# Designing a minibinder against dynein light chain roadblock

The target was the roadblock light chain of the motor protein dynein, from fungi of the family Cunninghamellaceae.

Target sequence: MVSVSVEIEETIKRISGRKGVKGVIIMNHSGQTIRTTMEPERTKEYALQYSPLVKQSQSTVSALDEENDLTFLRIRTKKHEVMIAPNEEYVLLVIQNPAETVQS

Starting binder, 65 residues: MIDIDKLSKRQKLEIFELLLLIFRVLIEEGSGEDTEEDEKVLEERMKRNEEQVKELEEEERKANN

The predicted pose of the binder on its target:
């Protein structure tokens, strides 16, 4: 009886509540934001920079095997980690600080 | 807050699938007391997602007849 929209919002809340999670961004492949838990300016910066990276990553995977698709990409930097899950229309970004996942 | 209700069922399920994928990664890498509750939630939502996808595919086949 629970609608998909309610489950989406509850899942976003659960993800955002995990230790170390700093943000959740849902966008299309053009970088247009559908949902964000972050401030608008930060969201635009992430969407601008990561959108072309995701497209290139998908192209790299398919160039090596036309029957293959990128499903998950993780970028770890000295300050945080960005987890990226793309499909045909959408891209999910989750920003997490791994150091905080071991602290209370 | 963006009103996800305005998206089509297909669009919502595509988004839900991505959320569940990353939710699983977070749970598998996490520790602590709250992980057990989130594992239950994840499994329940994955089952409902699978059911909704099957239902959508059936609706689309009927519409194409």
């Amino acid at each position: 009886m629970v609608s998909v929209s309610v489950e989406i919002e509850e899942t976003i809340k659960r993800i955002s509540g995990r230790k170390g999670v700093k943000g959740v961004i849902i966008m299309n492949h053009s970088g247009q934001t559908i949902r964000t838990t972050m401030e608008p300016e930060r969201t635009k910066e992430y969407a601008l920079q990561y959108s072309p990276l995701v497209k290139q990553s998908q192209s790299t995977v398919s160039a090596l095997d036309e029957e293959n698709d990128l499903t998950f990409l993780r970028i770890r930097t000295k300050k945080h980690e960005v987890m990226i899950a793309p499909n045909e229309e959408y891209v999910l970004l989750v920003i997490q600080n791994p150091a905080e996942t071991v602290q209370s | 807050m963006i009103d996800i209700d305005k998206l089509s069922k297909r669009q919502k399920l595509e988004i839900f699938e991505l959320l569940l994928l990353i939710f699983r990664v977070l749970i598998e890498e996490g520790s602590g007391e709250d992980t057990e509750e989130d594992e239950k939630v994840l499994e329940e939502r994955m089952k409902r997602n699978e059911e909704q996808v099957k239902e959508l595919e059936e609706e689309e086949r009927k519409a194409n007849n």

The site lay between a target helix bearing I8, I12 and I15 and strands bearing I26, M83, L92 and V94, with charged R14, R18 and E89 around the rim. The binder laid its first helix along this surface and its second beside the target helix.

All structures and effects here came from computational predictions, not measurements. Each variant was compared with the baseline, the best design up to that point. Mutations always refer to the binder.

## 1. I2L+Q11R+F23Y+R45E

Binder I2 touched target I34, Q11 hydrogen-bonded to target Y90, F23 covered target R14 and I15, and R45 reached target E10 and T11. With these mutations, the predicted hold on the target loosened.

Binder R11 and E45 gained salt bridges to target E89 and R14, but binder E37 and D38 lost theirs to R14. The new acid may merely have displaced existing partners. The starting design remained the baseline.

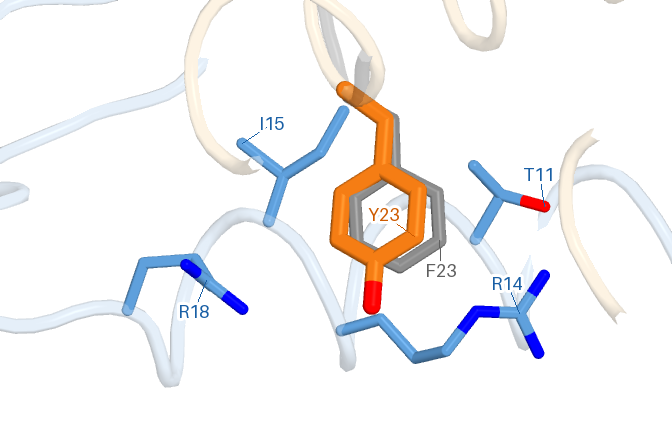
F23Y near target R14, I15 and R18, with the old side chain gray, the new one orange and target residues blue. These views use one predicted model apiece and draw its polar contacts as dashes; only those that persist from model to model count as bonds in the text.

## 2. I2E+F16Y+T35Y+R48Q

Binder I2 met target I34, F16 lay against target E7 and I8, T35 hydrogen-bonded to target R18, and R48 paired with target E7. Predicted binding deteriorated relative to the baseline.

Binder Y16 added a hydrogen bond to target E7, but Y35 and Q48 only grazed their partners. Two lost polar links perhaps outweighed one gained, and the variant was dropped.

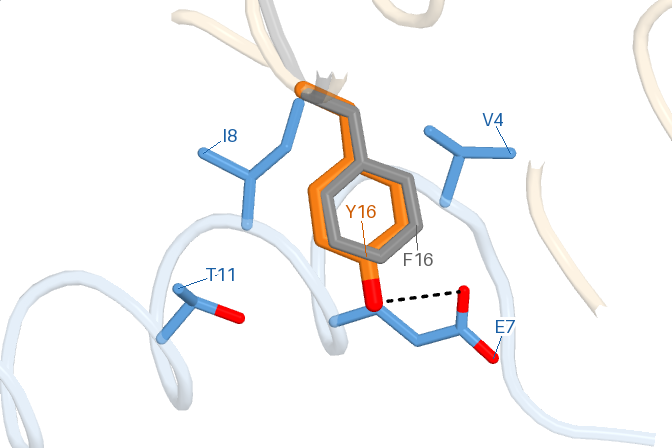
F16Y beside target V4, E7, I8 and T11.

## 3. D38N+R45N+R48Y

On the second helix, binder D38 bridged target R14 and R18, R45 reached target E10 and T11, and R48 paired with target E7. With this set included, the binder was expected to track the baseline closely.

Both asparagines made little contact, while binder Y48 rested on target V4 and E7 and bonded to the V2 backbone. Either these exposed charges mattered little or the tyrosine compensated. The baseline stood.

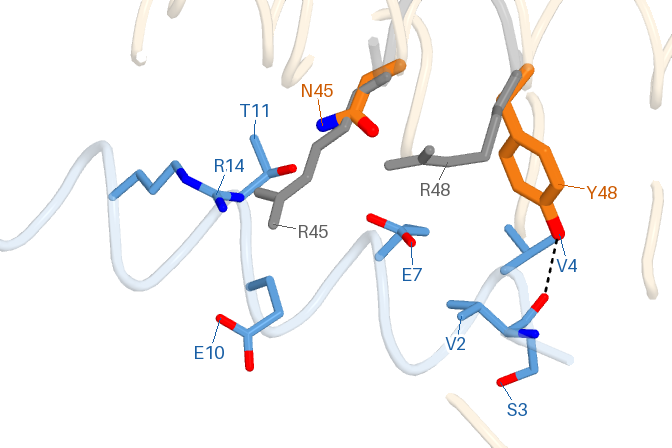
R45N+R48Y with target V2, V4, E7, E10, T11 and R14.

## 4. L19H+F23Y+I27H

Binder L19 sat among target I8, I12, I15 and L92, F23 covered target R14 and I15, and I27 brushed target R18. The modelled grip became far weaker.

Binder H19 occupied much the same pocket, and Y23 kept only target I15. Burying a polar ring among hydrocarbon side chains was a plausible cost, though not tested alone. Nothing was kept.

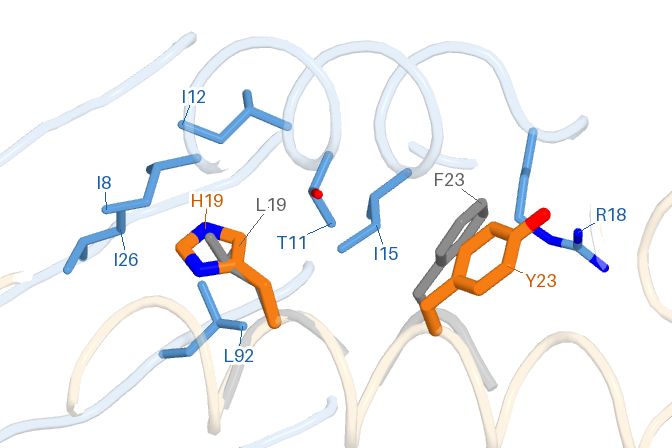
L19H+F23Y amid target I8, I12, I15, R18 and L92.

## 5. K12S+I15M+F16V+L19V

All four original residues touched target I8. Binder K12 also bonded to target S5, I15 met target I26 and Y90, and L19 filled the pocket. Computed binding fell below the baseline.

Binder M15 added target I34, but S12 lost its hydrogen bond and V19 reached only target T11. Shorter side chains probably left the hydrophobic surface underfilled, and the set was discarded.

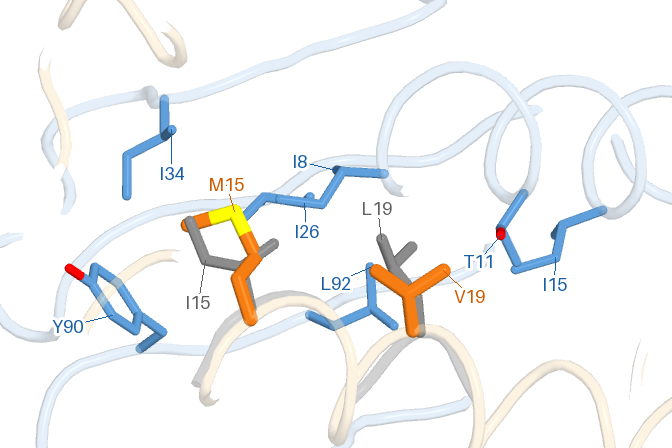
L19V+I15M with target I8, T11, I15, I26, I34 and L92.

## 6. E14V+L18V+L19Y

Binder E14 lay by target N87, E89 and Y90, L18 covered target A85 through N87 and Y90 through L92, and L19 occupied the pocket. This variant was predicted to underperform the baseline by a wide margin.

Binder V18 covered less, and Y19 lost target I15 while meeting target I26. A bulky, polar-tipped ring probably suited the pocket poorly. The baseline was unchanged.

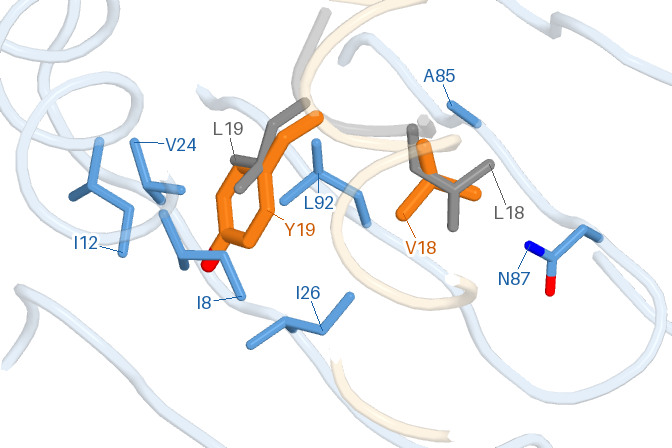
L19Y+L18V among target I8, I12, I26, A85, N87 and L92.

## 7. F16L+L21Q+L26M

Binder F16 touched target E7 and I8, L21 leaned on target F72, and L26 met target I15, V21 and M83. With these mutations, the predicted hold was essentially unchanged.

Binder L16 preserved the ring's contacts, Q21 bonded to the target T71 backbone, and M26 retained target I15 and M83. The replacements seemed to do comparable jobs, but none was adopted.

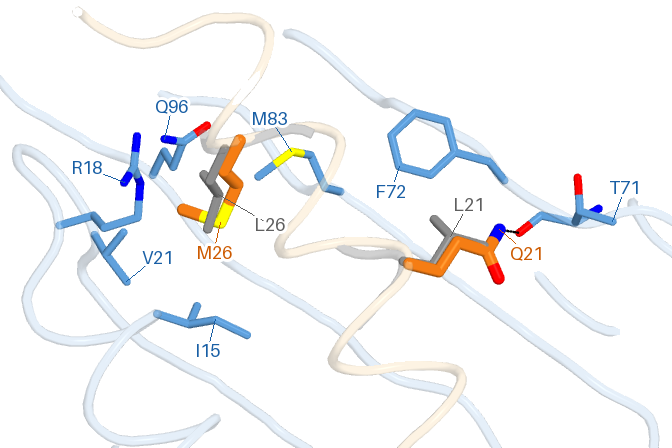
L26M+L21Q near target I15, V21, T71, F72 and M83.

## 8. E14T+I15L+L19Y+R48M

Binder E14 bordered target E89 and Y90, I15 touched target I8, I26 and Y90, L19 filled the pocket, and R48 paired with target E7. Predicted binding deteriorated sharply.

Binder L15 lost target I8, and binder Q11 left target Y90. Although Y19 touched many pocket residues, its bulk may have displaced its neighbors, since touching need not mean fitting. The variant was set aside.

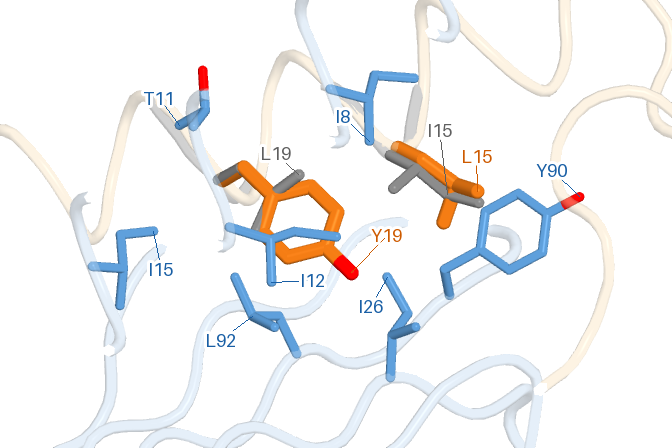
L19Y+I15L with target I8, I12, I15, I26, Y90 and L92.

## 9. L18S+L19F+L26Y

These three binder leucines ran along the core: L18 by target A85 and Y90, L19 in the pocket, and L26 by target V21 and M83. With the substitutions, the binder was expected to fall far short of the baseline.

Binder S18 traded broad coverage for hydrogen bonds to target A85 and N87, F19 reached target V24, and Y26 bonded to target Q96. Two added rings may have crowded the interface. None was retained.

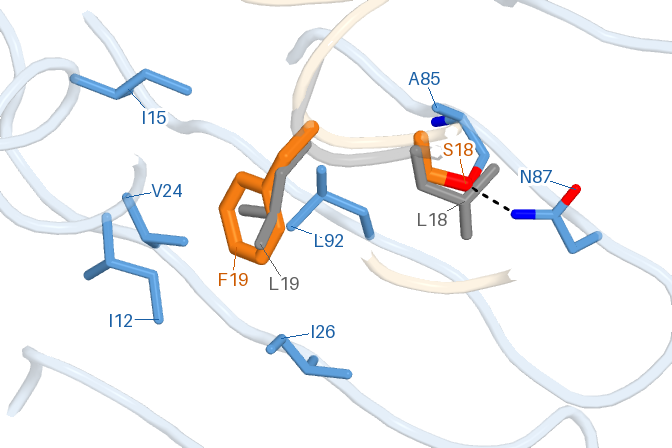
L19F+L18S among target I12, V24, I26, A85, N87 and L92.

## 10. L21F+L26Q+I27R

Binder L21 touched target F72, L26 met target I15, V21 and M83, and I27 skimmed target R18. The computed hold loosened.

Binder F21 added target A85, while Q26 bonded to the target I15 backbone but lost V21 and M83. Methionine had kept M83, suggesting that position 26 preferred a nonpolar chain. The baseline stayed.

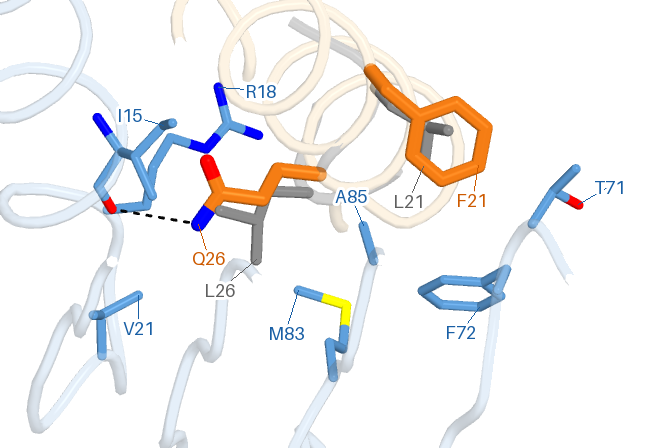
L26Q+L21F beside target I15, V21, F72, M83 and A85.

## 11. L19K+F23N+R45H+R48K

Binder L19 and F23 flanked target I15, while R45 and R48 faced target E10 and E7. Predicted binding dropped far below the baseline.

The complex could not be placed reliably, so no new contacts could be read. A charge in the hydrophobic pocket was a likely contributor, and the variant was abandoned.

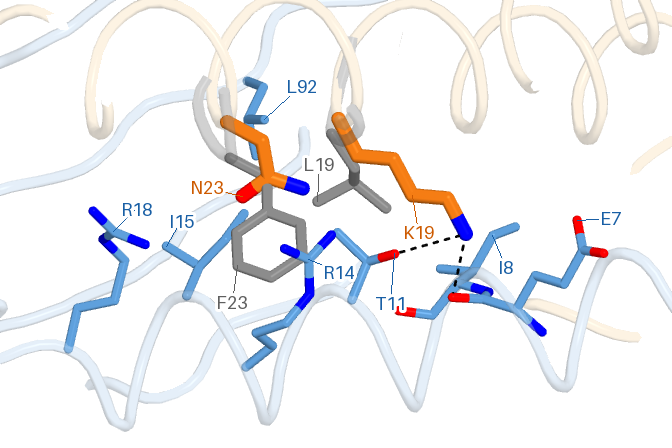
L19K+F23N with target I8, T11, R14, I15 and L92.

## 12. F16E+I22Y+V41T

Binder F16 touched target E7 and I8, I22 sat on target M83, A85, L92 and V94, and V41 grazed target R14. So modified, the binder was predicted to underperform the baseline.

Binder E16 faced the like charge of target E7. Y22 bonded to target R18 and Q96 but left A85 and L92. Repulsion and an oversized ring were both plausible costs. The set was not kept.

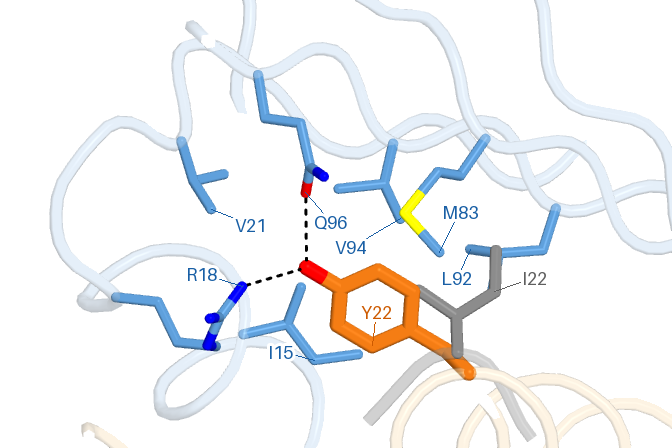
I22Y near target R18, M83, L92, V94 and Q96.

## 13. L13W+E17H+F23L+D34Q

Binder L13 touched target V4, and F23 covered target R14 and I15. Binder E17 and D34 only brushed target N87 and R18, respectively. The modelled hold loosened greatly.

Binder W13 and L23 kept the same partners, while bonds to target S5 and N87 vanished elsewhere. These contacts did not readily explain so large a drop. The starting design remained the baseline.

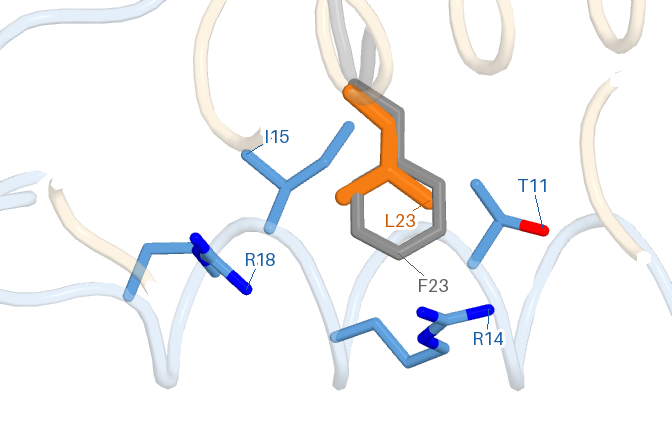
F23L against target T11, R14, I15 and R18.

## 14. E14K+I22V+G32D+E57D

Binder E14 sat near the like charge of target E89, and I22 rested on the target strands. Binder G32 and E57 had no lasting contacts. Predicted binding improved over the baseline.

Binder K14 formed a salt bridge with target E89, and D32 paired with target R18 and bonded to the K19 backbone. V22 retained target M83, L92 and V94, while D57 stayed uninvolved. Better charge matching at the rim was the likely reason, though no mutation was isolated. All four entered the new baseline.

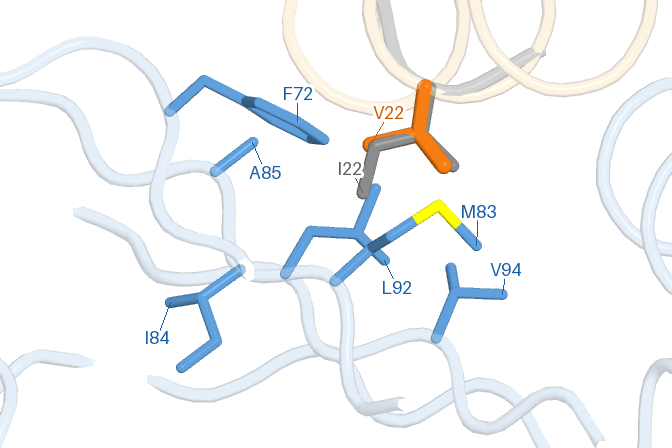
I22V over target M83, A85, L92 and V94.

## 15. F16L+L18R+E44G

Binder F16 touched target E7, I8 and T11, L18 spread from target A85 to L92, and E44 had no stable partner. With this set included, the binder was expected to outbind the baseline.

Binder R18 still lay along target A85, P86, N87 and L92 and added hydrogen bonds to the target T71 and P86 backbones. Unlike valine or serine, arginine could apparently combine coverage with long polar reach. Binder L16 kept target E7 and I8, and G44 touched nothing. Credit remained shared, and all three were carried forward.

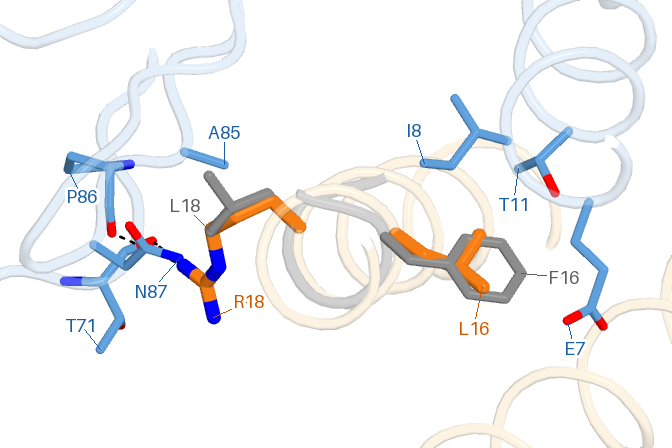
L18R+F16L with target E7, I8, T71, A85, P86 and N87.

## 16. I15L+I27E+V41E+R45Y

Binder I15 touched target I8, I26 and Y90, I27 grazed target R18, V41 met target R14, and R45 bonded to target E10 and T11. The predicted hold became much looser.

Binder L15 kept its partners, and E27 and E41 paired with target R18 and R14. However, Y45 lost the arginine's bonds, and binder K14 lost target E89. Altered branching at position 15 or crowded acids may have contributed. The variant was dropped.

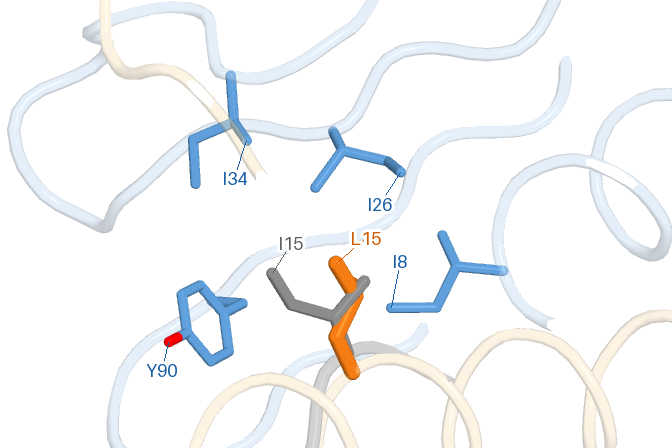
I15L among target I8, I26, I34 and Y90.

## What the predictions favored

The best design was variant 15, carrying E14K+F16L+L18R+I22V+G32D+E44G+E57D, and its predicted binding was far better than the start's.

Final sequence: MIDIDKLSKRQKLKILERLLLVFRVLIEEGSDEDTEEDEKVLEGRMKRNEEQVKELDEEERKANN

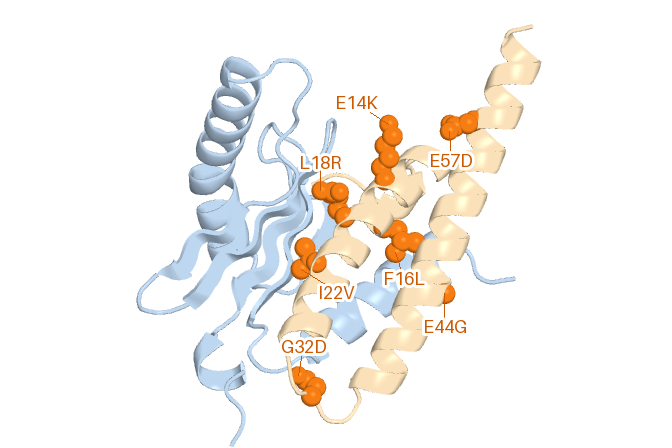
The final complex, with the target pale blue, the binder pale orange and side chains changed from the start as orange spheres.

The predictions favored a fitted hydrophobic core on the binder's first helix: isoleucine at 15, leucine at 19, a small branched residue at 22, phenylalanine at 23, and leucine or methionine at 26. Leucine sufficed at 16. Every variant altering 15, 19 or 23 fared worse, though always with other mutations present.

Around that core, they favored lysine at binder position 14 facing target E89, arginine at 18 reaching the target backbone, and aspartate at 32 facing target R18. They argued against polar, aromatic or shortened residues at 19, short ones at 18, tyrosine at 22, an acid at 16, and extra acids on the second helix near target R14.